The starting design was a 63-residue minibinder modelled against an acid protease.

Target sequence, possibly one domain of the protein: MSSLKSFLLDKKYKALKMNSTETNHFECKVLINDVEGSFIIDTGASSSCIDFCYAEHFNLFSEDSNIRAAGAGATNMLTKTSTRNKVSIGKWTKKKVDLILFDLSHVNKALSDHDAELVHGIIGADILKRGKAVIDYKTSRLYLK

Starting binder: PSPEIQALMEEIDRLYEEAERAGPEERREIFREIRRLMQELKELAEREGGDDGYKWIFIFFEV

Modelled complex:
């Protein structure tokens, strides 16, 4: 009898154990351009994003954008975009990944108000779809292909 | 943005500001209303096809 993990590994998925935050979110380590950060895995986010203040930390080249972000503490927030990034989550790696930069201070304030660790960003539906994600709540695992 | 979208944005922003000053129970009720309005904003923005050159992304995050 195969487990879900064994079945997905046979399908060339990469598995990663996630942490559960004090706020009942999944969080994991992600490398952006080979630099490690902490990221919430959020299926309710349409795009993956990084707080503006970490642009230099992750070696991002950013440009102004006409994309507006809503839901992270305000509506109509200004953004920047960054293209051609390398993203690694466990043993899963993709290049030429687009990321959105905007102000995540409201997210991190909410986390810190609940004694949770701060995060550098959020992995959203764009990356999760690209990796054909399977999220296993029973074992707190993310599977990407 | 259309007047309807603009009104939703203003109300959601007002609720976010109110939530920053609210206690835990009041904050949960405010975020319930924000979630409802944000869903309405998302549906309207998608129906209108990105007014005047803006593309929207939606990041719902609630504790």
């Amino acid at each position: 009898m195969s487990s879900l993990k064994s079945f997905l590994l046979d399908k060339k998925y990469k598995a990663l154990k996630m942490n559960s935050t004090e706020t009942n979110h999944f969080e994991c380590k992600v490398l952006i351009n080979d630099v490690e950060g902490s990221f919430i895995i959020d299926t309710g986010a349409s795009s993956s994003c990084i707080d503006f203040c970490y642009a230099e930390h992750f070696n991002l080249f950013s440009e102004d954008s006409n994309i507006r972000a809503a839901g992270a503490g305000a509506t109509n927030m200004l953004t920047k975009t960054s293209t051609r990034n390398k993203v690694s989550i466990g043993k899963w790696t993709k290049k030429k990944v687009d990321l959105i930069l905007f102000d995540l201070s409201h997210v991190n304030k909410a986390l810190s108000d609940h004694d949770a660790e701060l995060v550098h960003g959020i992995i959203g539906a764009d990356i999760l779809k690209r990796g054909k994600a399977v999220i296993d709540y029973k074992t707190s695992r993310l599977y990407l292909k | 943005p259309s007047p309807e979208i603009q009104a939703l944005m203003e109300e959601i922003d007002r609720l976010y500001e109110e939530a920053e000053r609210a206690g835990p129970e009041e904050r949960r009720e405010i975020f319930r209303e924000i979630r409802r309005l944000m869903q309405e904003l998302k549906e309207l923005a998608e129906r209108e096809g990105g007014d005047d050159g803006y593309k929207w992304i939606f990041i719902f995050f609630e504790v």

All structures and outcomes here were computed predictions, and none was tested by experiment.

A binder strand, Lys55 to Ile59, made backbone hydrogen bonds with the target's Asn66 to Ala72 stretch and with its Ser46. The binder's first helix lay along the target loop from Gly71 to Asn76, while its tail reached the target's His25 and the helix bearing Val107 and Leu111. This design served as the first lead.

## Mutant 1: F61L

Phe61, in the binder's tail, rested against the target's His25, Val107 and Leu111. With leucine there, computed binding stayed about level, and the mutation was not kept. Leu61 traded Leu111 for Ile40, and binder Val63 left target His114. The aromatic ring seemed dispensable.

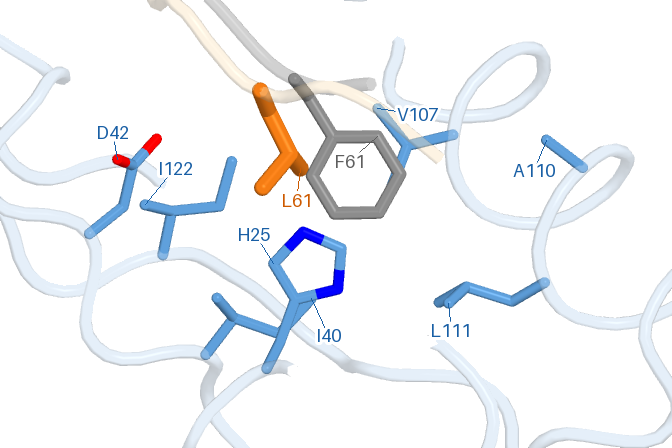
F61L, with the old side chain gray, the new one orange, and target residues including His25, Ile40 and Val107 blue. Dashes in these pictures mark polar contacts in a single prediction; some don't hold up in repeat predictions, and the text doesn't count them.

## Mutant 2: Y54D

Binder Tyr54, just before the strand, touched the target's Asn66 and Arg68 and hydrogen-bonded to the latter. Aspartate made little predicted difference, so the lead stood. Asp54 formed a salt bridge with Arg68, which may have just offset the lost ring packing.

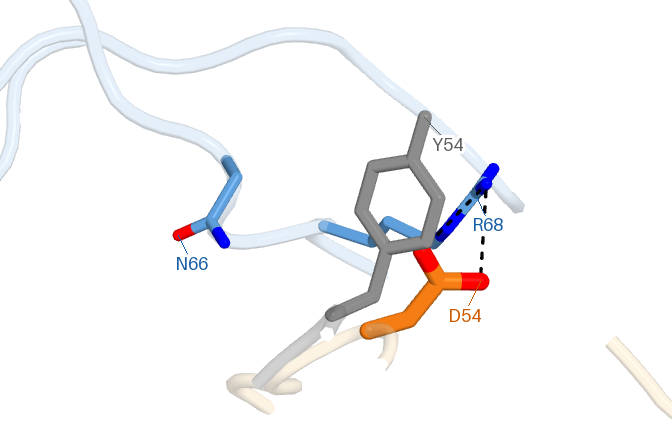
Y54D beside the target's Asn66 and Arg68.

## Mutant 3: F61Y

This mutation added a hydroxyl to the binder ring facing target His25, Val107 and Leu111. The mutant was predicted to bind more weakly and was dropped. It could not be placed reliably on the target. Since leucine was tolerated, the likely problem was a polar group in a largely nonpolar site.

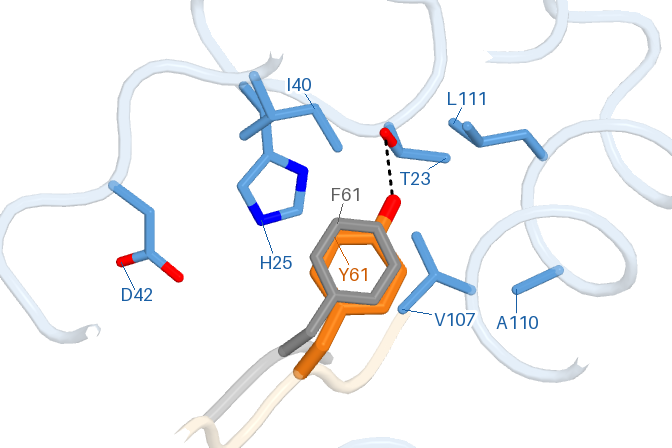
F61Y among target residues including His25, Asp42, Val107 and Leu111.

## Mutant 4: F58I

Phe58, in the binder's strand, lay against target Ala70 while its backbone bonded to Ser46. The isoleucine version underperformed in silico and was set aside. Its position was uncertain, but isoleucine generally suits strands, so the missing flat ring was a plausible cause.

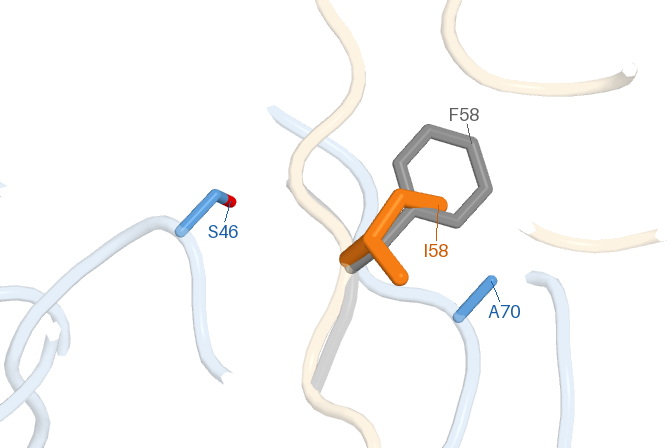
F58I with the target's Ser46 and Ala70.

## Mutant 5: I59V

Binder Ile59 contacted the target's Ala45, Ala72 and Phe102, with backbone bonds to Ala70 and Ala72. Trimming it to valine left predicted binding about the same, and isoleucine stayed. Val59 preserved all those contacts, suggesting that a smaller branched side chain sufficed.

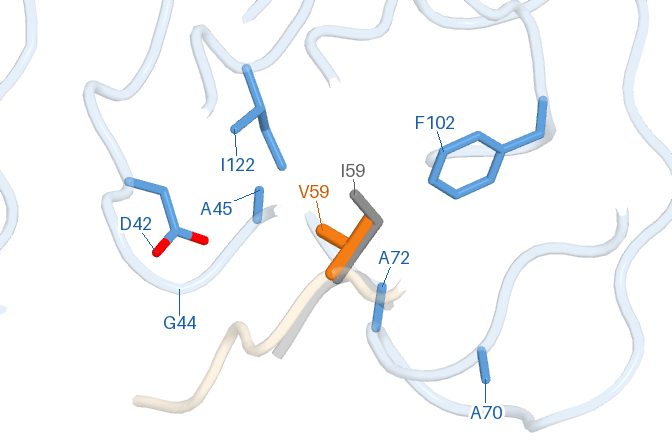
I59V near target residues including Ala45, Ala72 and Phe102.

## Mutant 6: I12L + G53A + F58K

In the current lead, helix residue Ile12 touched target Thr75, the Gly53 backbone bonded to target Asn66, and Phe58 met target Ser46 and Ala70. Together, the mutations were predicted to impair binding, and none was kept. No dependable binding geometry emerged. A charge replacing the ring at 58 was a reasonable suspect, though the effects could not be separated.

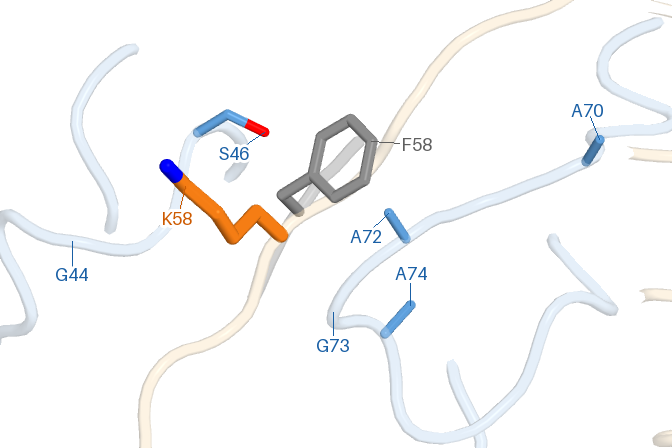
F58K with target residues including Ser46, Ala70 and Ala72.

## Mutant 7: D13K

Asp13, on the binder's first helix, hydrogen-bonded to both the backbone and side chain of target Thr75. Reversing its charge was roughly neutral in silico, leaving the lead unchanged. Lys13 still touched Thr75 without those bonds, and binder Met9 and Ile12 lost contacts with that loop. New contacts, from binder Pro1 and Met9 to target Met77 and from Tyr16 to target Ala72, may have compensated.

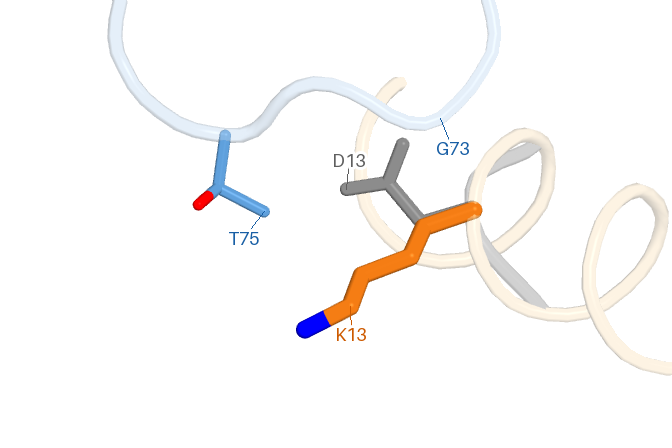
D13K near target Gly73 and Thr75, with the old binder superimposed on the new pose.

## Mutant 8: M9G + I57L + F58L

Binder Met9 lay against target Thr75 and Asn76. In the strand, Ile57 nestled among the target's Ser47, Ile67, Ala69 and Ile100, and Phe58 covered its Ala70. Computed binding went down, and the combination was discarded. The model left the arrangement unresolved. Glycine could have loosened the helix, or either leucine could have fitted poorly.

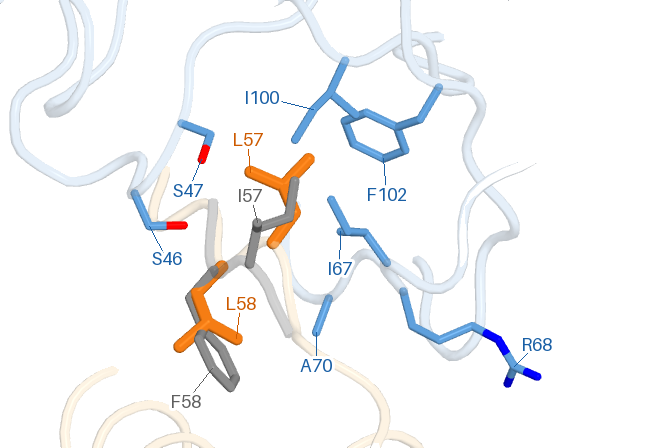
I57L + F58L with target residues including Ser47, Ile67, Ala70 and Ile100.

## Mutant 9: P3A + F60E + F61L

Binder Pro3 had no consistent target contact, Phe60 made a backbone bond to target Gly44, and Phe61 faced target His25, Val107 and Leu111. This mutant was predicted to bind more tightly and became the current lead.

Glu60 kept the backbone bond and also pressed against Gly44, while Leu61 met His25, Ile40, Asp42 and Val107. Binder Val63 picked up Leu111, although contacts with target Asn66, Ile67 and Gly71 were lost elsewhere. F61L alone had been neutral, so the gain probably involved the other mutations or the combination.

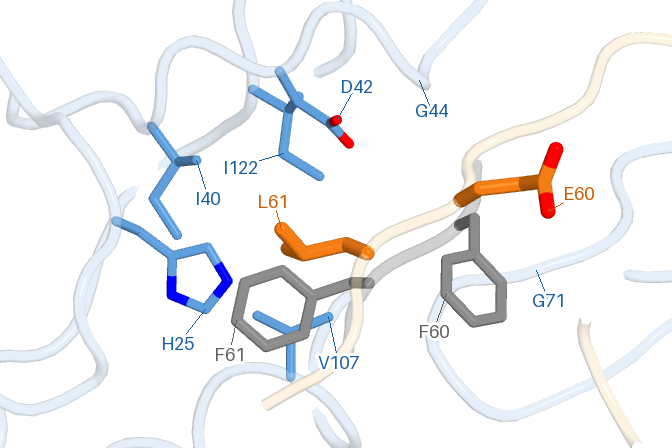
F60E + F61L with target residues including His25, Ile40, Asp42 and Gly44.

## Mutant 10: F58I

In the new lead, Phe58 still met the target's Ser46 and Ala70. With isoleucine, computed binding went down sharply, so phenylalanine stayed. Again the complex was too uncertain to read, but losses in both backgrounds suggested that hydrophobicity alone could not replace the ring.

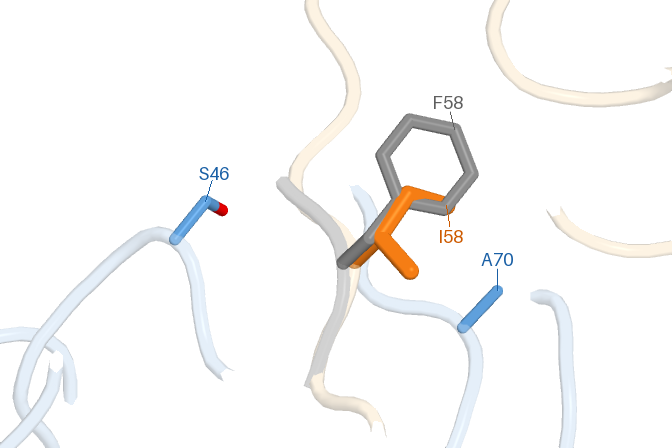
F58I next to target Ser46 and Ala70.

## Mutant 11: I12Y

Binder Ile12 touched only Thr75 on the target. Tyrosine was expected to hurt binding and was not adopted. Yet Tyr12 reached further, contacting Gly71, Gly73 and Ala74 and hydrogen-bonding to the backbone of Ala72 and Gly73. Meanwhile, binder Met9 and Asp13 lost hydrogen bonds to Thr75, and Tyr16 left Gly71. The bulky ring may have won its contacts at its neighbours' expense.

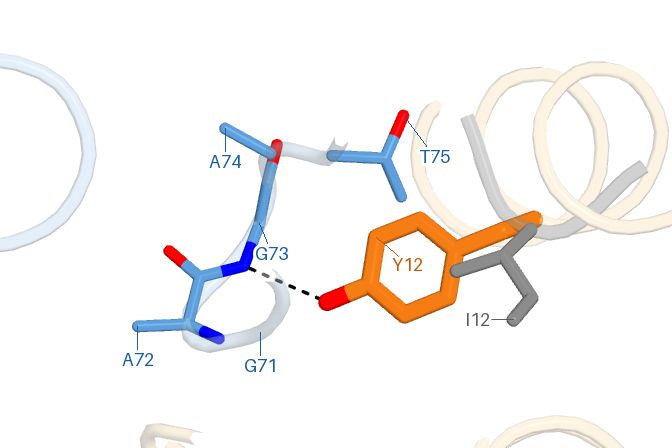
I12Y along the target loop from Gly71 to Thr75.

## Mutant 12: Y16V

Tyr16, on the binder's first helix, lay across target Gly71, Gly73 and Ala74. The valine mutant underperformed badly in silico and was rejected. It had no trustworthy placement. Glycines leave backbone exposed for a broad ring to cover, and valine was probably too short, besides being less suited to a helix.

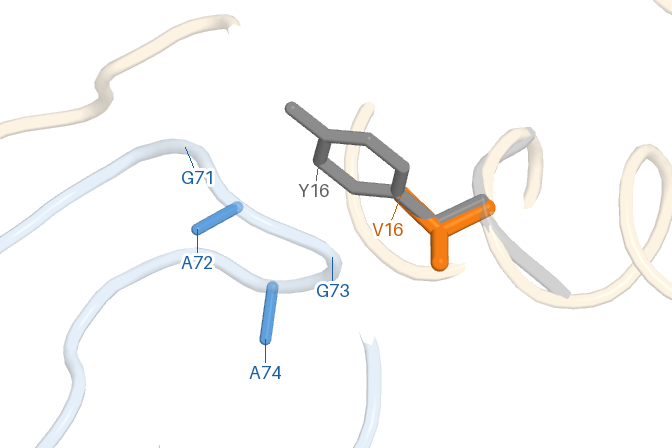
Y16V near target Gly71 to Ala74, with the mutant overlaid on the earlier design's pose.

## Mutant 13: I5M

Ile5, early in the binder's first helix, had no lasting contact with the target. Methionine was predicted to improve binding, making this the current lead. Met5 made no lasting contact either. Binder Trp56 newly touched target Ala69, but the contacts did not clearly explain the gain.

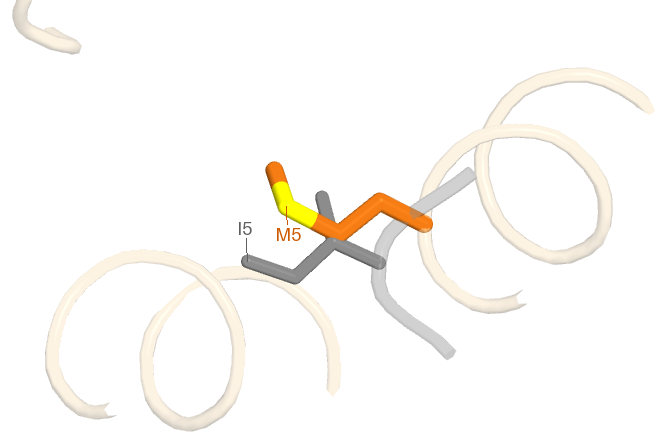
I5M, with no target residue near enough to draw.

## Mutant 14: Y16L + I57H + V63W

Binder Tyr16 covered the target's glycine-rich loop, Ile57 sat among its Ser47, Ile67, Ala69 and Ile100, and Val63 touched its Thr23, His25, Ala110 and Leu111. The mutant was predicted to bind far more weakly and went no further. The model could not settle on a placement. Losing the ring at 16, adding polarity at 57 or crowding at 63 could each have contributed.

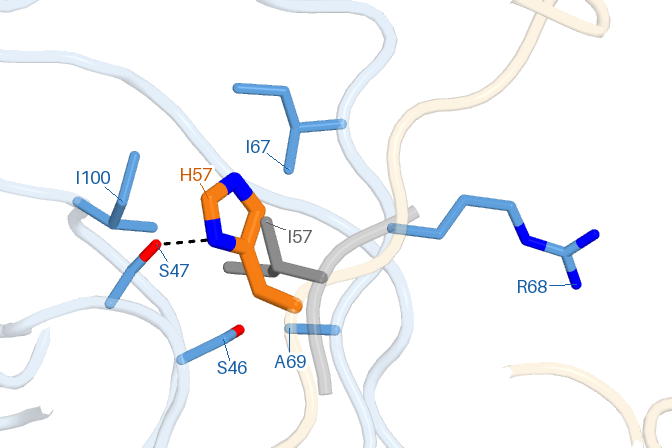
I57H among target residues including Ser47, Ile67, Ala69 and Ile100.

## Mutant 15: I59V

Ile59 of the current lead still faced target Ala45, Ala72 and Phe102. Valine again left computed binding essentially unchanged and was not carried forward. The packing and backbone bonds persisted, so the extra carbon apparently mattered little.

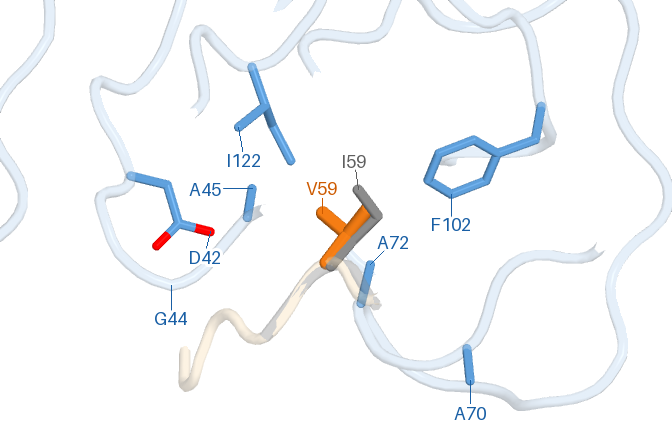
I59V with target residues including Ala45, Ala70, Ala72 and Phe102.

## Mutant 16: Y54I

Binder Tyr54 now leaned on target Asn66 and Arg68 without its earlier hydrogen bond. The isoleucine mutant outperformed the current lead in silico and replaced it. Ile54 touched only Arg68, so its contacts did not explain the gain. Perhaps its branched shape favored an extended backbone entering the strand.

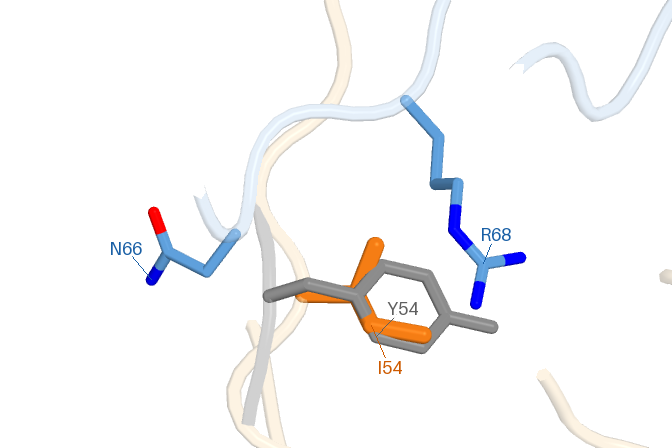
Y54I beside target Asn66 and Arg68.

## The final design and what the target favored

The best design carried P3A + I5M + Y54I + F60E + F61L and was predicted to bind far more tightly than the start.

Final binder: PSAEMQALMEEIDRLYEEAERAGPEERREIFREIRRLMQELKELAEREGGDDGIKWIFIELEV

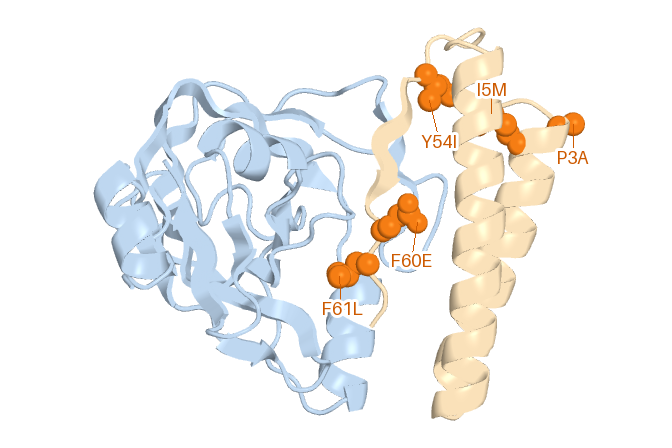
The final complex, with the target pale blue, the binder pale orange, and side chains that differ from the start as orange spheres.

The predictions favored a binder whose backbone, from 55 to 60, paired with the target's Asn66 to Ala72 stretch and its Gly44 and Ser46. Along it, they favored phenylalanine at 58 and accepted isoleucine or valine at 59. Ile57 occupied a largely hydrophobic site, though it was never changed alone. On the helix, tyrosine at 16 and isoleucine at 12 suited the target's glycine-rich loop.

At the edges, the predictions favored isoleucine at 54 and a nonpolar leucine or phenylalanine at 61. Met5 helped for unclear reasons, while Ala3 and Glu60 were supported only in combination. The models argued against removing the rings at 16 and 58 and against tyrosine at 12 or 61, and an added salt bridge or hydrogen bond did not by itself ensure tighter predicted binding.